User: The starting design is an antibody Fv against retinal rod rhodopsin-sensitive cGMP 3',5'-cyclic phosphodiesterase subunit delta. How does it sit?

Target: MSSDEDRAKEILKGFKLNWMNLRDAETGKVLWQGTEDLSLPGVEHEARVPKKILKCKAVSRELNFSSVEKLEKFRLEQKVFFKEWFFEFGFVIPNSTNTWQSLIEAAPESQMMPANVLTGNVVIETKFFDDDLHVSTSRVRLFYV

Starting design: VH: QVQLQESGPGLVKPSETLSLTCTVSGFSVSDPLLHWVRQAPGKGLEWLGVITSDEDTYYNTPFTSRLTISVDTSKNQFSLKLSSVTAADTAVYYCARFSLIKPPHWGQGTLVTVSS VL: EIVLTQSPDFQSVTPKEKVTITCRASQSFNGFLHWYQQKPDQSPKLLIKHASKLASGIPSRFSGSGSGTDFTLTINSLEAEDAATYYCQQFHLTYSTFGQGTKLEIK

Co-folded model of the target and the binder:
Amino acid sequence: MSSDEDRAKEILKGFKLNWMNLRDAETGKVLWQGTEDLSLPGVEHEARVPKKILKCKAVSRELNFSSVEKLEKFRLEQKVFFKEWFFEFGFVIPNSTNTWQSLIEAAPESQMMPANVLTGNVVIETKFFDDDLHVSTSRVRLFYV
Amino acid sequence: QVQLQESGPGLVKPSETLSLTCTVSGFSVSDPLLHWVRQAPGKGLEWLGVITSDEDTYYNTPFTSRLTISVDTSKNQFSLKLSSVTAADTAVYYCARFSLIKPPHWGQGTLVTVSS
Amino acid sequence: EIVLTQSPDFQSVTPKEKVTITCRASQSFNGFLHWYQQKPDQSPKLLIKHASKLASGIPSRFSGSGSGTDFTLTINSLEAEDAATYYCQQFHLTYSTFGQGTKLEIK
């Protein structure tokens, strides 16, 4: 194994996603909450979200995470269909717990499909990086309820 | 146009309840996140709390036992009550609409003095 | 609990000079950091949103930068009207904190 692979494994071992909220960014209303660690690789996670999320102009995502390891530049790359989003937290203090708020603006084409077409067919792929080091990839399949 | 205006008594006695109302126009109090912020004389801005469209409230930790934020949709108003006040609660009180998407809007502020 | 510490607390400045004000967070967060200007007896006025985006109607001599824990407000050529107190704010939908403020006075 390369030193990069060893470092990535050490980072992942010390990392935990504690909880996540999705809120309407205009109103602050909670749309979805979860306490399962959706960042774990090796399985396809599932999340059931309310249909009305498709009507939001923007969603605020609050991620609470803990990291044993220092991260120089914690960031995520997320892909849904042909769209990519990039989110940067930055420096992570070792042995810390942090809440990270991200603004997720709706893509116009995703807002045009009805929930009954999308449900079960949307997979969010998330790549976790520390700067240029790929730490893990996780996948979440969405069901609109 | 969006406007917020604070109103209420300018003088409150120690141990009593400070009560303020924010009257808004140009939007409904049931739509956005509505905040209270204060500023003691010569000091900085201090966030007090927020009420969401579902009337959930979130308060700054030092105020959780004394602060109540509520809405009156019929009057398009939202309110602050701060119980058991002391001289340390003397401040200019602002109501505000903060948003991740739209520009913030502040009221003009109202001075509340806590004095015997 | 995010504590914002601004530096300096006070600065006496000459017009046309470049002024830099810093805001340091006690822990990292993404760029939902705003900068406000406040003049005596006025409500705070938004200058910079999301760390680096200039608010509508704000002169281009104001700029913001930074991420993580370290953020900077810059005034590239100070005008007399820029004498004010400046605040950074971290903003989440359900809570917020402000820096202690930086007062700028004109020499």

Expert: The heavy chain covers the target's A25 to K29 loop and reaches R23, A58 and L103. The light chain lies across the target's strands, touching R23, S60, F89 and W100 to L103, with several hydrogen bonds to Q101. Numbering is sequential along each chain. Structures and binding effects here are computed estimates, not measurements.

User: What does heavy L33H do?

Expert: Heavy L33 rests against target T27 and G28. The swap is a predicted loss. No reliable pose emerges, so contacts cannot explain it.

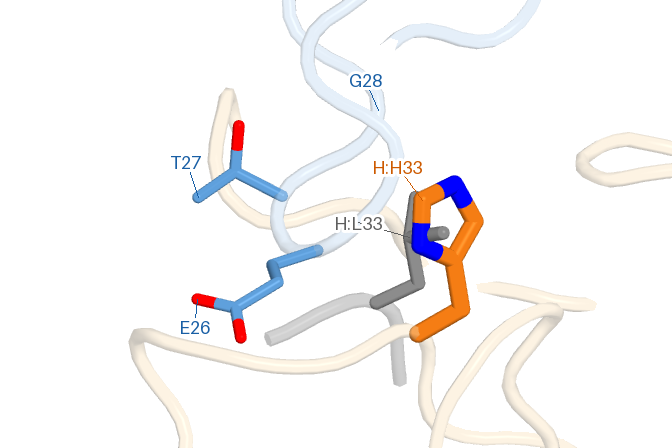
Heavy L33H near target E26, T27 and G28, with the old side chain gray, the new one orange and target residues blue. Each close-up shows one of several predicted models, with close polar atoms joined by dashes; the text follows the consensus of the predictions, so the two can differ.

User: And light T94A?

Expert: Light T94 only grazes target R23 and E62. Alanine scores far below the incumbent, the best design so far, and the pose is uncertain. Threonine may support its own loop's shape.

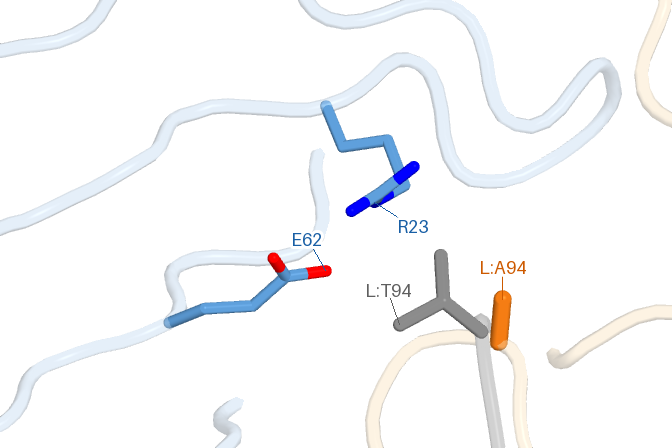
Light T94A beside target R23 and E62.

User: How about light S28Y?

Expert: Light S28 lies against target F89. Predicted binding is essentially unchanged, so the incumbent stays. Tyrosine meets target G90 and F91 instead, apparently an even trade.

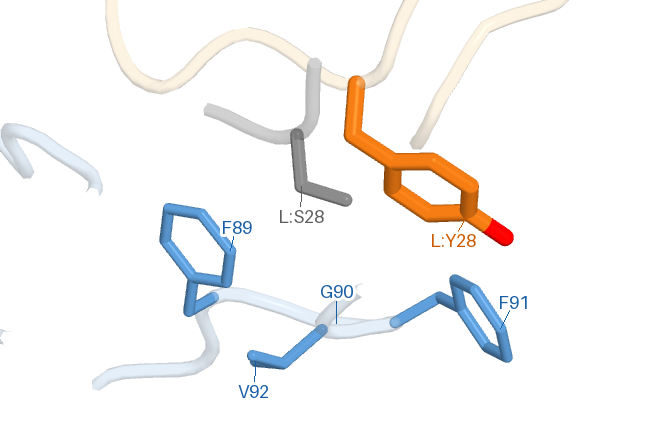
Light S28Y with target F89, G90, F91 and V92.

User: What happens with heavy L33R?

Expert: This again replaces the leucine on target T27 and G28. It is predicted to destabilize the complex and leaves no dependable pose. Since histidine also loses, a nonpolar side chain may suit this spot.

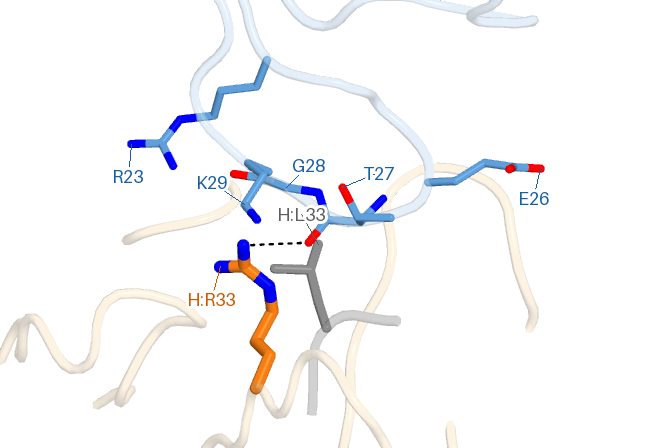
Heavy L33R with target R23 and E26 to K29.

User: And heavy K102R/light F91L?

Expert: Heavy K102 brushes target E26, while light F91 hydrogen-bonds through its backbone to target Q101. The modelled interface improves, and both swaps enter the incumbent.

Arginine forms a salt bridge with E26, whereas leucine hardly reaches Q101. Elsewhere, heavy D54 gains a salt bridge to target K29, heavy I101 meets target L103 and light H92 bonds to Q101, though heavy S53 loses its packing against target T27. Arginine's reach toward the acid plausibly helps, but neither swap is tested alone.

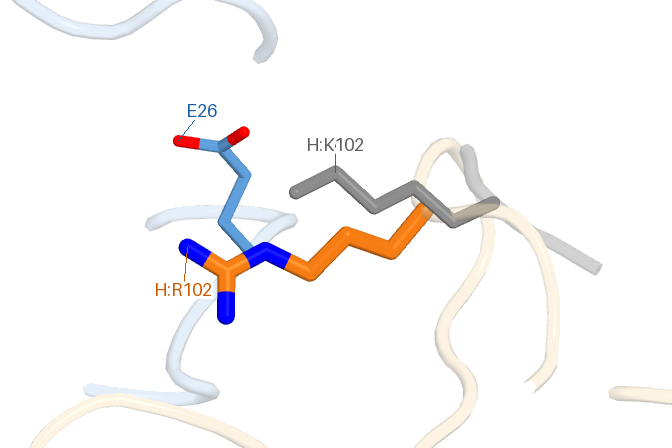
Heavy K102R beside target E26.

User: What does light G31T do to that incumbent?

Expert: Light G31 has marginal contact with target Q101. The variant scores about level and is not kept. Threonine finds no lasting partner, and extra contacts elsewhere bring no evident benefit.

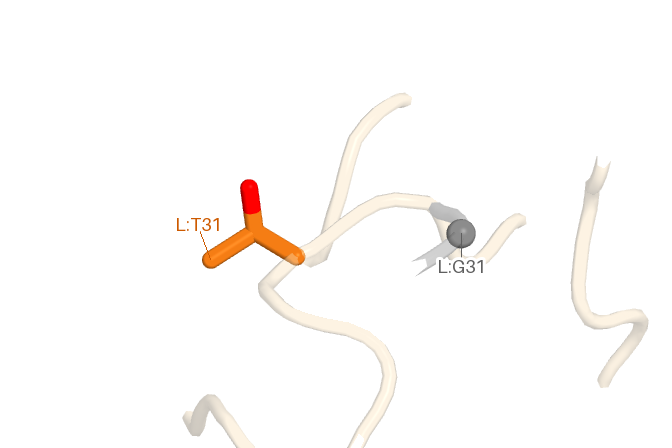
Light G31T, with the old binder laid onto the new pose and no target residue near enough to draw.

User: How does heavy L33N/Y58D fare?

Expert: Heavy L33 covers target T27 and G28, and heavy Y58 hydrogen-bonds to target R23. This round brings a large predicted loss. Asparagine only skims T27, aspartate holds no steady contact, and heavy D54 lets go of target K29. Aspartate may be too short to reach R23 despite its complementary charge, though the two swaps' effects cannot be separated.

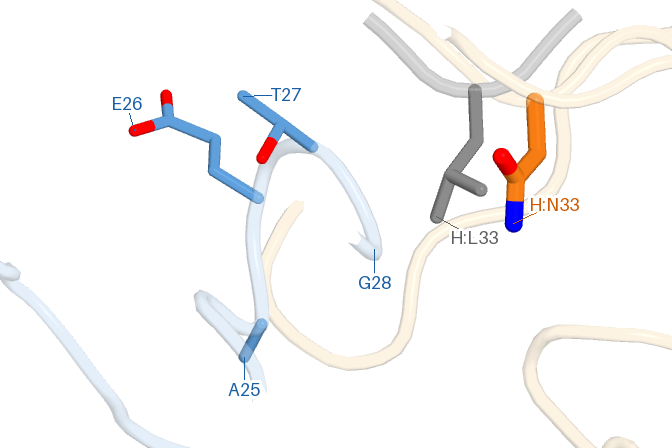
Heavy L33N with target A25 to G28.

User: And heavy S53P/light N30Y?

Expert: Heavy S53 shares a backbone hydrogen bond with target T27, and light N30 sits against target F89 and W100. The pair is predicted to bind worse.

Proline touches T27 without that bond, and tyrosine merely grazes target T99. The heavy chain also loses its salt bridge to target K29 and hydrogen bond to target R23. Proline's constrained backbone, tyrosine's bulk or both could be responsible.

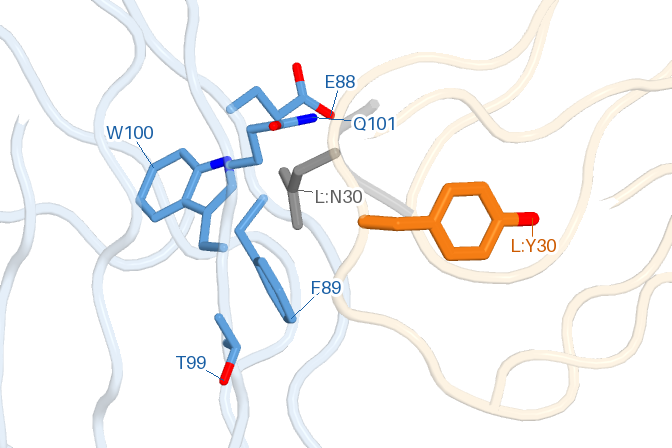
Light N30Y among target E88, F89 and T99 to Q101.

User: What about light F32T?

Expert: Light F32 leans on target L103. With threonine, the modelled interface deteriorates. The smaller residue makes no persistent contact, and light H92 stops packing against target Q101. The ring probably supplies the reach and nonpolar surface that L103 needs.

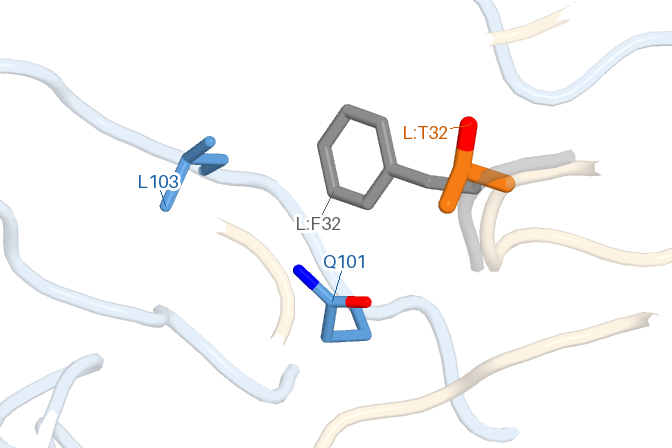
Light F32T near target Q101 and L103.

User: And heavy D54H/light S28D?

Expert: In the incumbent, heavy D54 forms a salt bridge with target K29, and light S28 bonds to the backbone of target F89. The variant scores far below it. Removing the acid opposite K29 may contribute, but with two swaps and no trustworthy pose, that is conjecture.

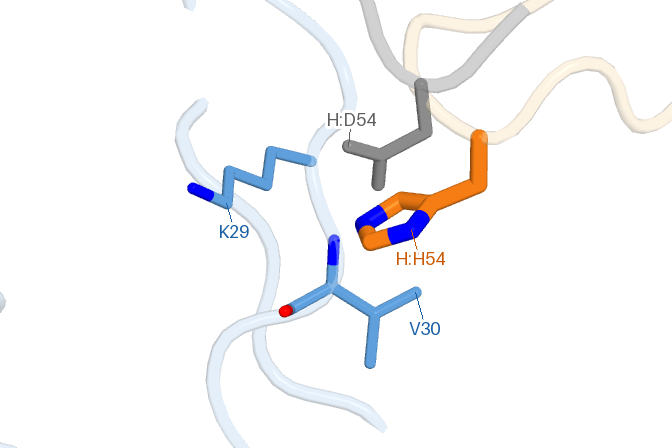
Heavy D54H beside target K29 and V30.

User: What does light N30G do?

Expert: Light N30 contacts target F89 and W100. Glycine gives a predicted gain and joins the incumbent. It makes a backbone-to-backbone hydrogen bond with target Q101, while light S28 settles against F89 and bonds to the backbone of target F91. Heavy D54 loses its salt bridge. Shedding the side chain may let the light loop fit the strands more closely.

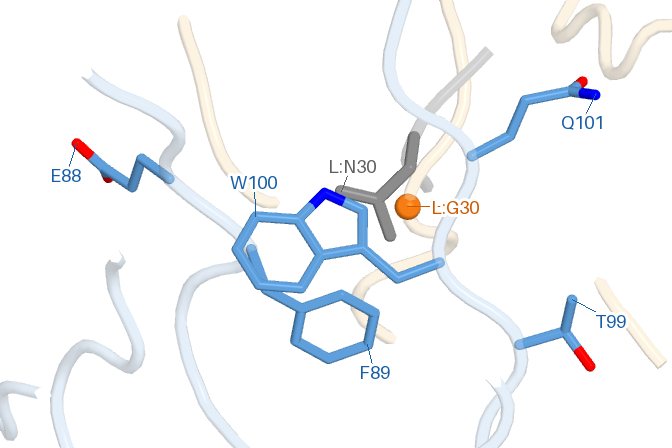
Light N30G with target E88, F89 and T99 to Q101.

User: How about heavy L100H/light L93H?

Expert: Heavy L100 lies on target Q101 and L103. Light L93 touches target R23, A25, G28 and S60, and its backbone bonds to Q101. The pair is predicted to bind far worse.

The histidines retain most contacts and add hydrogen bonds, heavy H100 to Q101 and light H93 to S60, so contacts alone do not explain the drop. Burying polar rings may cost more than those bonds repay.

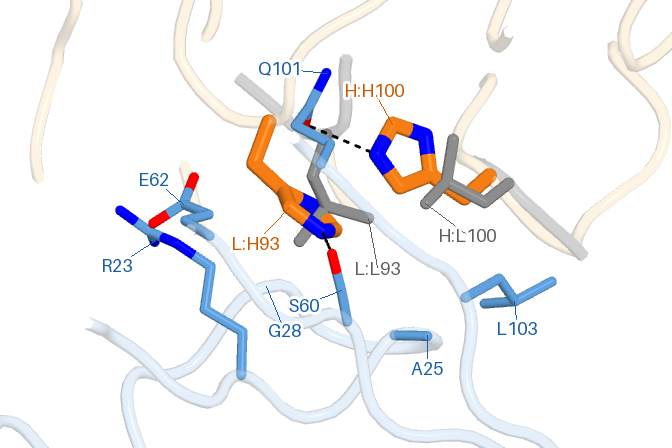
Heavy L100H/light L93H among target R23, A25, S60, Q101 and L103.

User: And heavy L100G?

Expert: This removes the side chain covering target Q101 and L103. It is predicted to destabilize the complex severely. Glycine scarcely reaches target A25 and L103, suggesting a loss of nonpolar packing and perhaps a looser loop.

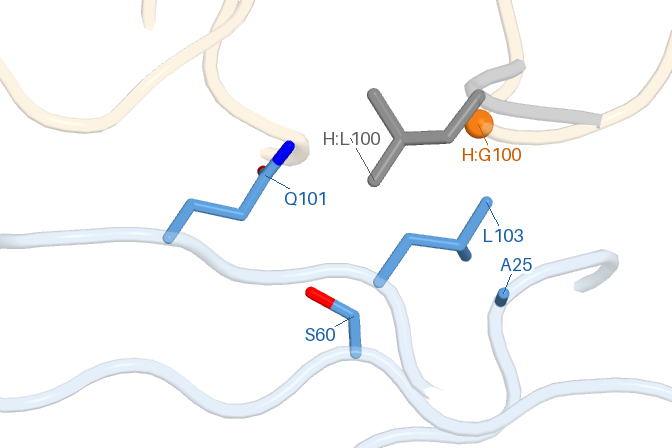
Heavy L100G with target A25, S60, Q101 and L103.

User: What happens with heavy P32Y?

Expert: Heavy P32 lightly touches target E26 and T27. The swap scores above the incumbent and is kept. Tyrosine itself only brushes E26, but heavy R102 now nestles against that glutamate, while also nearing the like-charged target K57. Light Q27 gains a hydrogen bond to target N98. The benefit may be indirect, through a shift in the loops.

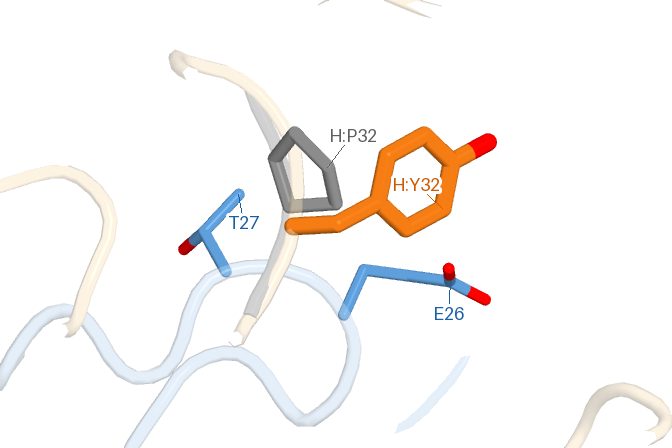
Heavy P32Y near target E26 and T27.

User: Which design is best overall?

Expert: The one carrying heavy P32Y/K102R and light N30G/F91L. It is predicted to bind far better than the start, with a confidently modelled interface.

Final design: VH: QVQLQESGPGLVKPSETLSLTCTVSGFSVSDYLLHWVRQAPGKGLEWLGVITSDEDTYYNTPFTSRLTISVDTSKNQFSLKLSSVTAADTAVYYCARFSLIRPPHWGQGTLVTVSS VL: EIVLTQSPDFQSVTPKEKVTITCRASQSFGGFLHWYQQKPDQSPKLLIKHASKLASGIPSRFSGSGSGTDFTLTINSLEAEDAATYYCQQLHLTYSTFGQGTKLEIK

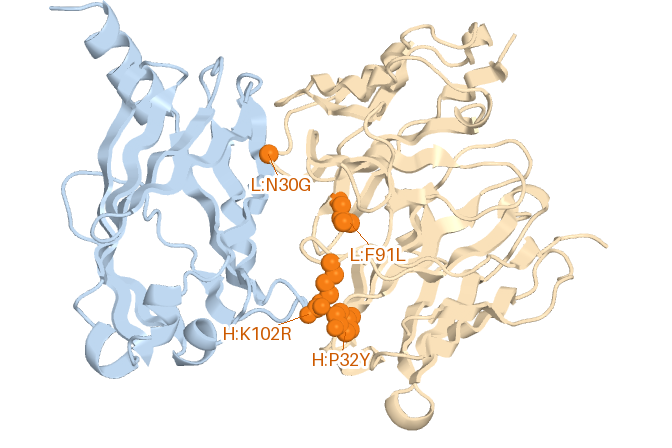
The final complex, target pale blue and binder pale orange, with side chains that differ from the start as orange spheres.

User: What does this target want from a binder?

Expert: The predictions favor a nonpolar center: heavy L100 and light F32 on target L103, with heavy I101 and light L93 alongside, and heavy L33 over target T27 and G28. Around it they favor polar partners, namely heavy R102 for target E26, heavy D54 for target K29 and heavy Y58 for target R23, although these positions are only varied in paired swaps. Backbone hydrogen bonds tie heavy S53 to target T27, and light L91 and L93 to target Q101.

Glycine at light 30, threonine at light 94 and tyrosine at heavy 32 are preferred, possibly for loop shape, while light S28Y and G31T make little difference. The predictions argue against shrinking the central nonpolar residues or making them polar, even when that adds hydrogen bonds.